# Swapping side chains on a minibinder against a SpoVG family protein

A phenylalanine juts from a strand of the target, a SpoVG family protein from Ezakiella, and the fourth helix of a 71-residue minibinder lies across its ring.

Target sequence: MEITSVNVRLMENTGKLKAVCKVVMDDELAIHELKIIEGIHGLFIAMPSRQVKDEYFDIVHPVTNTMRKKMEEAIFKAYEAELARVD

Starting binder: SSKEQKRAERLIKKVAKTIKEEGEDIISEEDGKEFMSLAKKAKTLLEVADLVEKYNLQHIFANDIDAILNQ

Folding the sequences together gives this model.
């Protein structure tokens, strides 16, 4: 399964949420509301989730480390390109 | 606060349950034991978030950490 498109919307503030993303898989499946978060030890990606009280549950997630790494690489590459474009 | 400590305990229980269910797929047995030992000492949500990131569990609990960082 391949990432065929990544769209990145940069946040305009200095908060921990850096971007909201859309990913298209194999030109056939779109995933919305992926987030780039500035954590304590660097950036990470949050999958779309639902909240139940204080708990969060992913509604979409990669099930293999190979797929997770492919998504991370594609999303962070697009994030850096978007930062460079608006700079 | 007592509320923050209860939230921290709930998150620790959620992580512990996930480690038990997923096992070596997400964390080595040795690192999982170390995580749990350190988590017992955590007093705040930020301390728990720090441990989750240090043990490379942030991709599983990313939305929980995001909520902590935005409080």
């Amino acid at each position: 399964m391949e990432i065929t498109s990544v769209n990145v919307r940069l946040m305009e503030n200095t908060g921990k949420l850096k971007a909201v993303c859309k990913v298209v898989m194999d030109d056939e499946l779109a995933i919305h509301e992926l987030k780039i978060i500035e954590g304590i030890h660097g950036l990470f990606i949050a999958m779309p989730s639902r909240q139940v009280k204080d708990e969060y549950f992913d509604i979409v997630h990669p099930v293999t480390n190979t797929m997770r790494k492919k998504m991370e690489e594609a999303i962070f590459k697009a994030y850096e390109a978007e930062l460079a474009r608006v700079d | 606060s007592s509320k923050e400590q209860k939230r921290a305990e709930r998150l620790i229980k959620k992580v512990a349950k996930t480690i038990k269910e997923e096992g070596e797929d997400i964390i080595s047995e040795e690192d999982g034991k170390e995580f749990m030992s350190l988590a017992k000492k955590a007093k705040t949500l930020l301390e728990v978030a720090d441990l989750v990131e240090k043990y490379n569990l942030q991709h599983i609990f990313a939305n929980d950490i995001d909520a902590i960082l935005n409080q």

That phenylalanine is F44. Binder helix 4 also reaches target Y56, helix 3 meets the target loop holding I40 and H41, and helix 1 faces target D54. All structures and binding changes here come from computation, with nothing measured at the bench.

Each trial makes a swap in the template, meaning the best design so far.

## Trial 1: H59Y

With H59Y, the predicted association of binder and target seems to hold. On helix 4, histidine and tyrosine both rest against target R68, so either flat ring apparently suits the arginine. The template keeps H59.

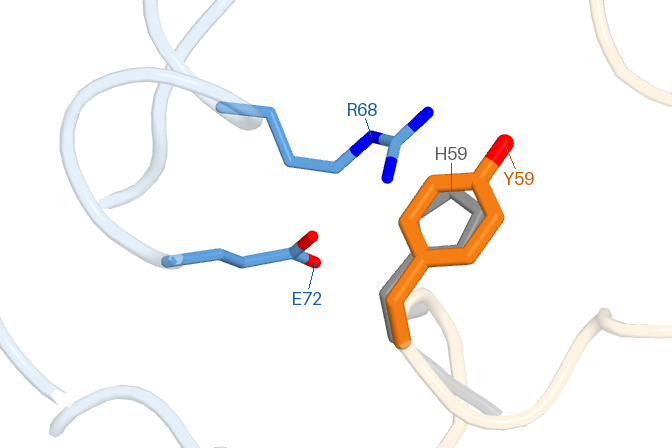
H59Y beside target R68 and E72, with the old side chain gray, the new one orange and target residues blue. Dashes in these pictures mark polar contacts in a single prediction; the text follows the consensus of the predictions, so the two can differ.

## Trial 2: D25F

The computed binding outcome for D25F, compared with the template, is a loss. This binder loop position only grazes target N65 with either side chain, so the contacts do not explain the drop. The swap is discarded.

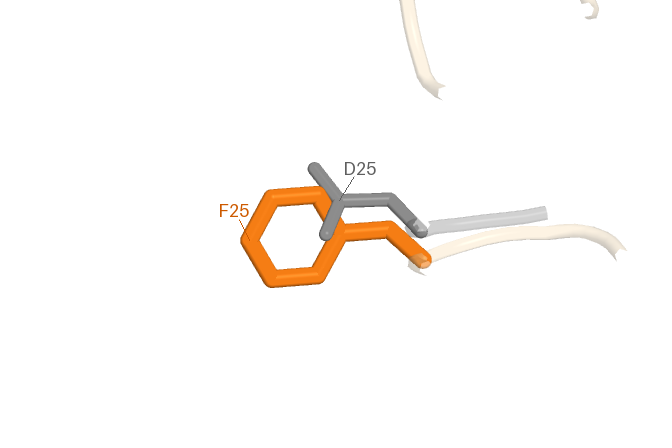
D25F, with no target residue near enough to draw.

## Trial 3: Q58Y

Built into the template, Q58Y is predicted to loosen binding sharply. Q58, on helix 4, lies against target F44, and with tyrosine the binder can no longer be placed reliably. Pairing aromatic rings can be favorable, but a rigid ring may not fit where flexible glutamine does. Q58 stays.

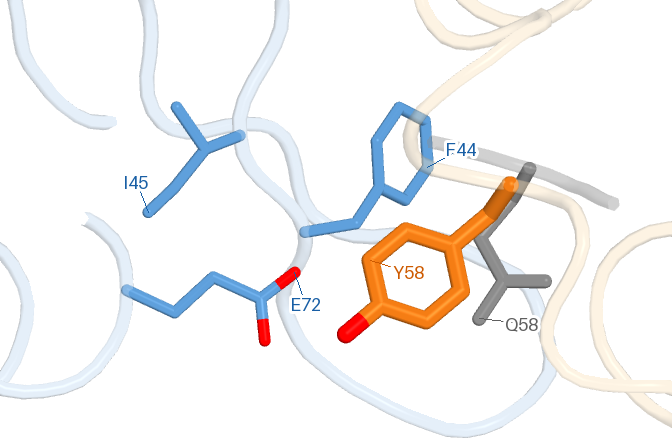
Q58Y with target F44, I45 and E72.

## Trial 4: N63D

The N63D variant loses much of its predicted affinity. N63, on helix 4, hydrogen-bonds to target S49 and the M47 backbone while touching Y56. The variant has no dependable binding position. Aspartate matches asparagine in size but is charged and lacks its hydrogen-bond donor, suggesting that the neutral amide matters. N63 stays.

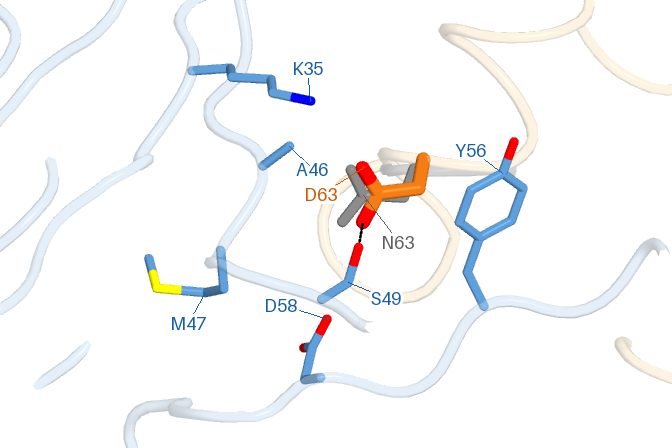
N63D among target K35, A46, M47, S49, Y56 and D58.

## Trial 5: D25K

With D25K, the modelled association seems to improve. Lysine, like aspartate, only brushes target N65, so direct contacts offer no explanation. Phenylalanine also removes the negative charge from this loop yet fares worse, which hints that lysine's positive charge or its comfort in water helps. D25K joins the template.

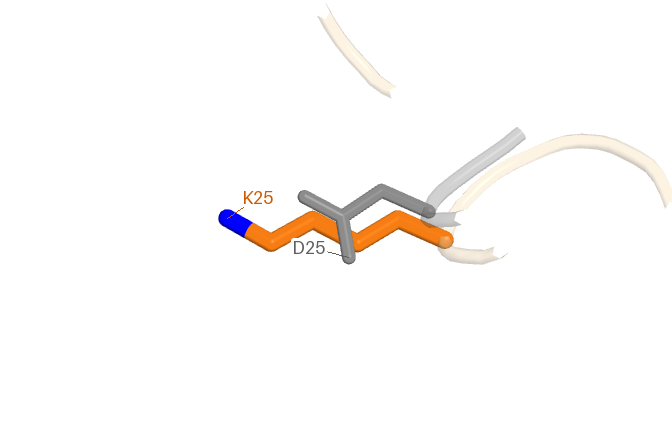
D25K, with no target residue within drawing range.

## Trial 6: K14R

For K14R, the predicted result against the updated template is a gain in binding. This helix 1 position keeps its hydrogen bond to the target Y56 backbone and now also leans on target E55, although binder N63 loses a hydrogen bond to target D58. Arginine's broad, positive tip plausibly suits this acidic stretch. K14R is carried forward.

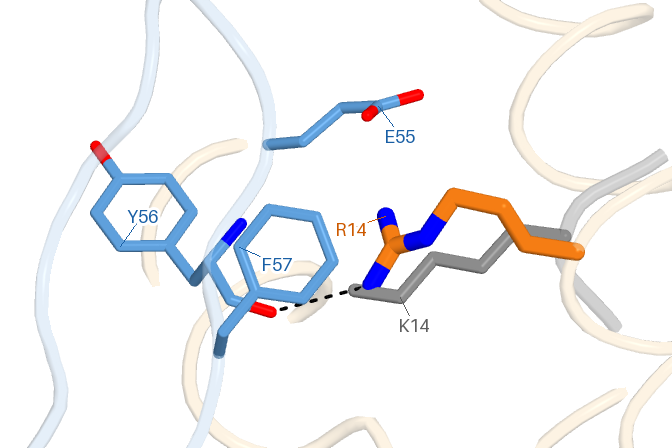
K14R beside target E55, Y56 and F57.

## Trial 7: R14Y

Introduced into the template, R14Y greatly weakens computed binding. Tyrosine retains the contact with target E55 and the bond to the Y56 backbone, and even reaches F57. Elsewhere, binder K25 loses its backbone hydrogen bond to target N65. The positive charge shared by lysine and arginine may be worth more than extra packing. R14 stays.

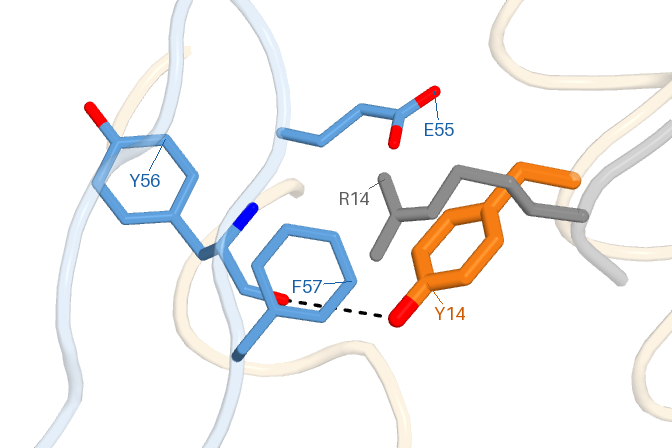
R14Y beside target E55, Y56 and F57.

## Trial 8: N63M

The N63M variant suffers a large fall in expected affinity. No trustworthy arrangement of the complex emerges. Methionine is neutral but cannot reproduce asparagine's hydrogen bonds to target S49 and the M47 backbone, so avoiding a charge here appears insufficient. The template is unchanged.

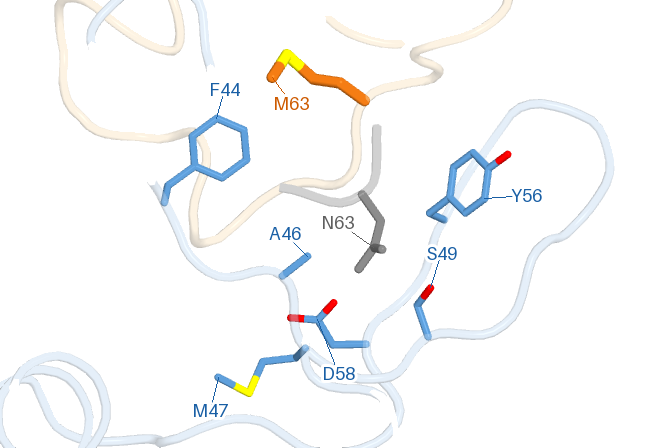
N63M laid onto the earlier design's pose, with target F44, A46, M47, S49, Y56 and D58.

## Trial 9: R10Q

With R10Q, the predicted association seems to deteriorate. In the template, R10 on helix 1 forms a salt bridge with target E55, whereas glutamine finds no lasting partner. Binder R14 and D64 also lose their hydrogen bonds to the target Y56 backbone, so the charge pair may steady nearby contacts. R10 is retained.

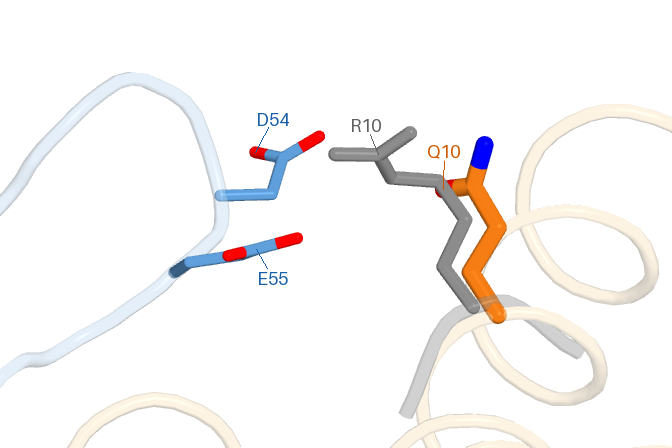
R10Q near target D54 and E55.

## Trial 10: N63Y

The modelled binding outcome for N63Y, relative to the template, is a heavy loss. Tyrosine still bonds to the target M47 backbone and presses against A46, M47, S49 and Y56, but the hydrogen bond to S49 disappears.

Farther away, binder R7 loses its salt bridge to target D54, binder R14 its bond to target Y56, and binder E53 its contact with target F44. The larger ring probably shifts the whole binder. N63 stays.

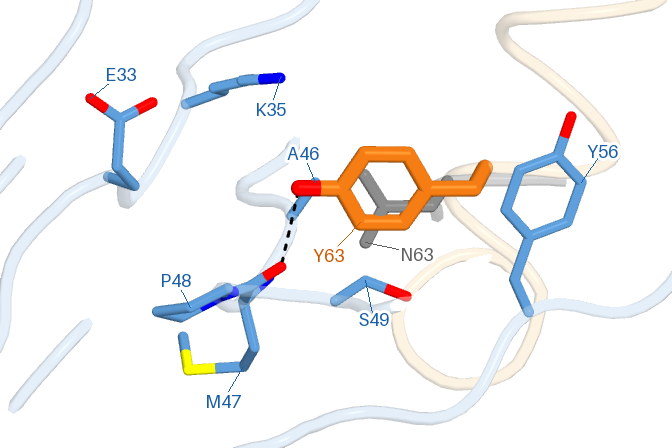
N63Y among target K35, A46, M47, S49 and Y56.

## Trial 11: E53H

Placed in the template, E53H loosens predicted binding severely. E53, on helix 3, fits against target G39, I40, H41 and F44 and hydrogen-bonds to the backbone of I40 and H41. With histidine, the binder's placement becomes uncertain. A carboxylate is well suited to accepting bonds from neighboring backbone NH groups, an arrangement the ring probably cannot copy. E53 stays.

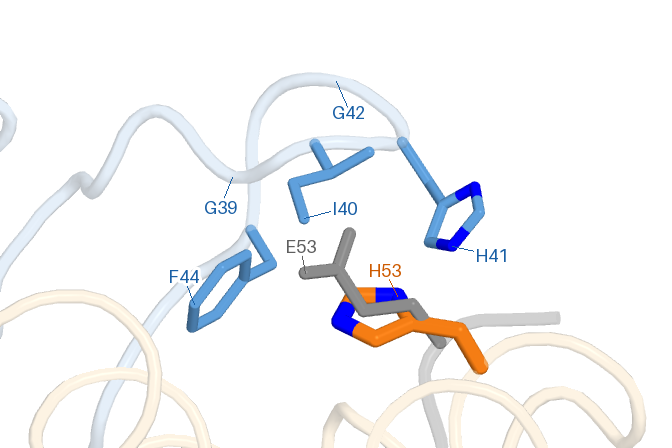
E53H at target G39, I40, H41, G42 and F44.

## Trial 12: H59Y

The H59Y variant, now made on a template carrying D25K+K14R, roughly keeps its predicted affinity. Either ring again lies against target R68. Binder K25 picks up a hydrogen bond to the backbone of target V63, but this brings no clear benefit, and the swap is not adopted.

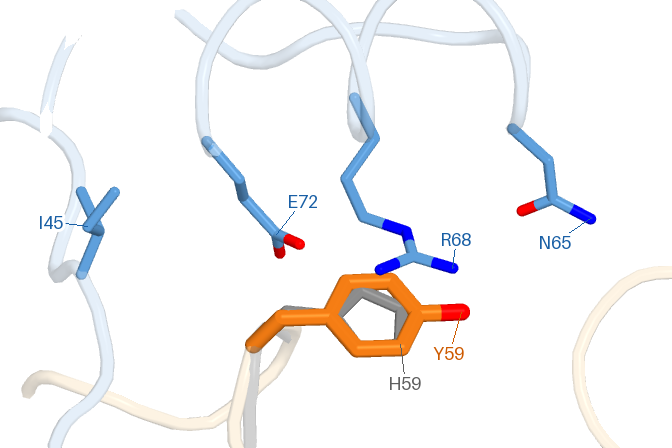
H59Y with target I45, N65, R68 and E72.

## Trial 13: L46I

With L46I, the computed association seems to hold steady. Both side chains merely skim target I40 from helix 3. Moving a branch in a hydrophobic residue at the rim presumably changes little that the target can sense. The template keeps L46.

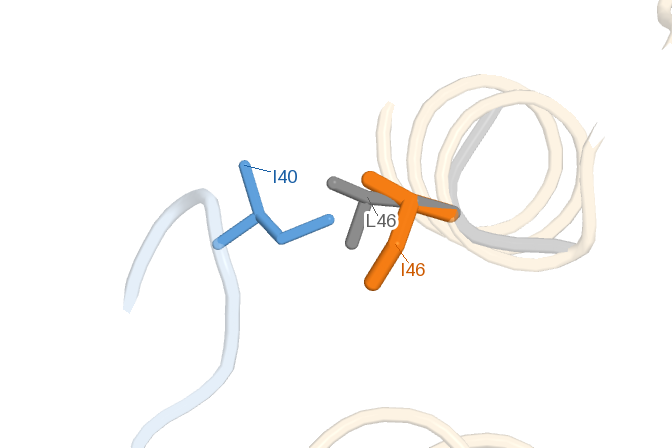
L46I near target I40.

## Trial 14: E53V

For E53V, the expected outcome against the template is a large loss of binding. The variant cannot be positioned on the target with confidence. Valine is short and nonpolar, with no way to replace glutamate's bonds to the target I40 and H41 backbone. Together with E53H, this suggests a need for glutamate's reach and carboxylate. E53 remains.

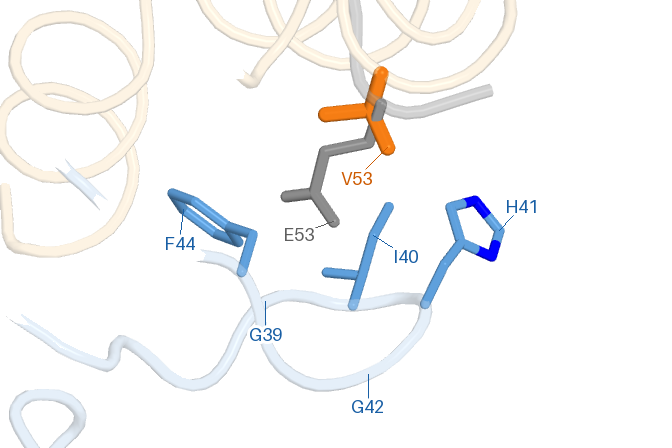
E53V at target G39, I40, H41, G42 and F44.

## Trial 15: A62L

Engineered into the template, A62L is predicted to weaken binding drastically. The methyl group of A62, on helix 4, nestles against target F44 and A46, while the leucine variant yields no reliable complex. The helix likely sits too close here to admit a larger side chain, even a hydrophobic one. A62 is kept.

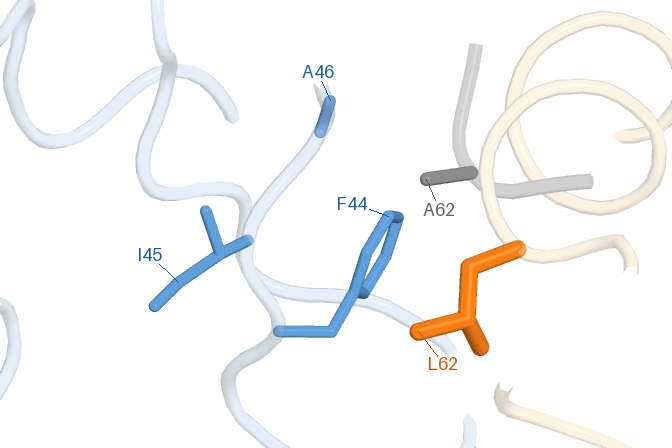
A62L against target F44, I45 and A46.

## Trial 16: R7N

The R7N variant loses modelled affinity. R7, on helix 1, makes a salt bridge with target D54, which the shorter, neutral asparagine scarcely reaches. Binder D64 also loses its bond to the target Y56 backbone. As with R10Q, removing a positive charge seems to unsettle this side of the interface. R7 stays.

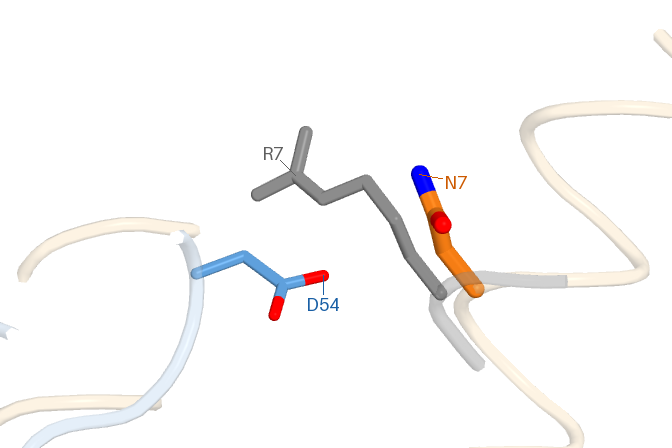
R7N near target D54.

## Trial 17: D66L

With D66L, the predicted association seems to strengthen. Aspartate on helix 4 touches target I37, while leucine extends across K16, L17 and I37. Binder N63 also gains a hydrogen bond to target K35, and binder L69 a contact with target K16. A nonpolar side chain probably better matches this patch, where even lysine offers a hydrocarbon stem. D66L enters the template.

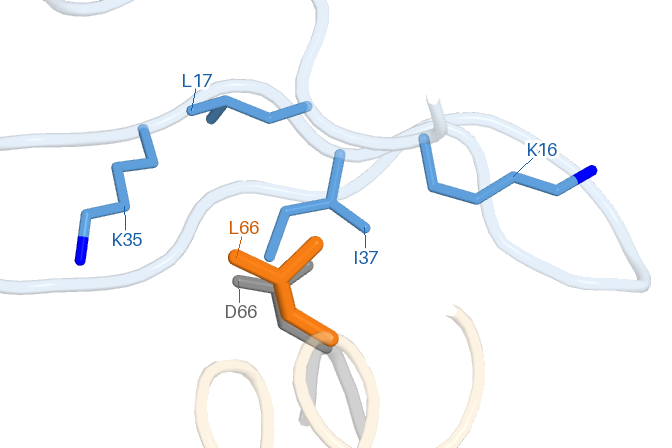
D66L among target K16, L17, K35 and I37.

## Trial 18: L69Q

The computed binding outcome for L69Q, set against the new template, is a steep loss. L69, on helix 4, covers target K16, G39 and I40, but glutamine touches only K16. Target H41 also loses its hydrogen bonds with binder D50 and E53 and its contact with binder K54. Leucine may therefore help seat the target loop against helix 3. L69 stays.

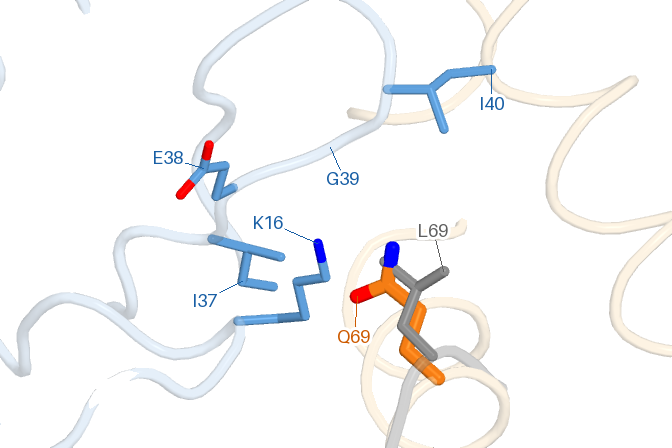
L69Q beside target K16, I37, E38, G39 and I40.

## The final design: K14R+D25K+D66L

The best design carries K14R+D25K+D66L. It is predicted to bind far better than the starting binder, and its interface is modelled with confidence.

Final binder: SSKEQKRAERLIKRVAKTIKEEGEKIISEEDGKEFMSLAKKAKTLLEVADLVEKYNLQHIFANDILAILNQ

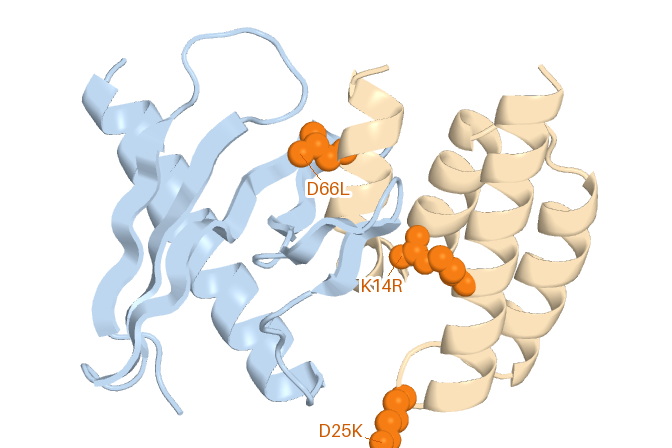
The final complex, with the target pale blue, the binder pale orange and the side chains changed by K14R+D25K+D66L as orange spheres.

## What this target wants from a binder

The predictions favor a closely fitted helix 4. Over target F44, they prefer binder Q58 to tyrosine and the small A62 to leucine. Binder position 63 does best with asparagine, whose compact amide bonds to target K35, S49 and the M47 backbone. Leucines at binder positions 66 and 69 suit the surface formed by target K16, L17, I37 and I40.

On helix 3, they favor glutamate at position 53, gripping the backbone of target I40 and H41. On helix 1, they favor arginines at positions 7, 10 and 14, facing the target's acidic D54 and E55. Lysine is preferred at binder position 25, for reasons the contacts leave open, while positions 46 and 59 tolerate the similar side chains tried.

The swaps to avoid, by these predictions, add bulk over target F44, replace binder E53 or N63, strip positive charge from the contact face of helix 1, or make binder L69 polar. Extra packing appears to help when it leaves the main polar anchors in place.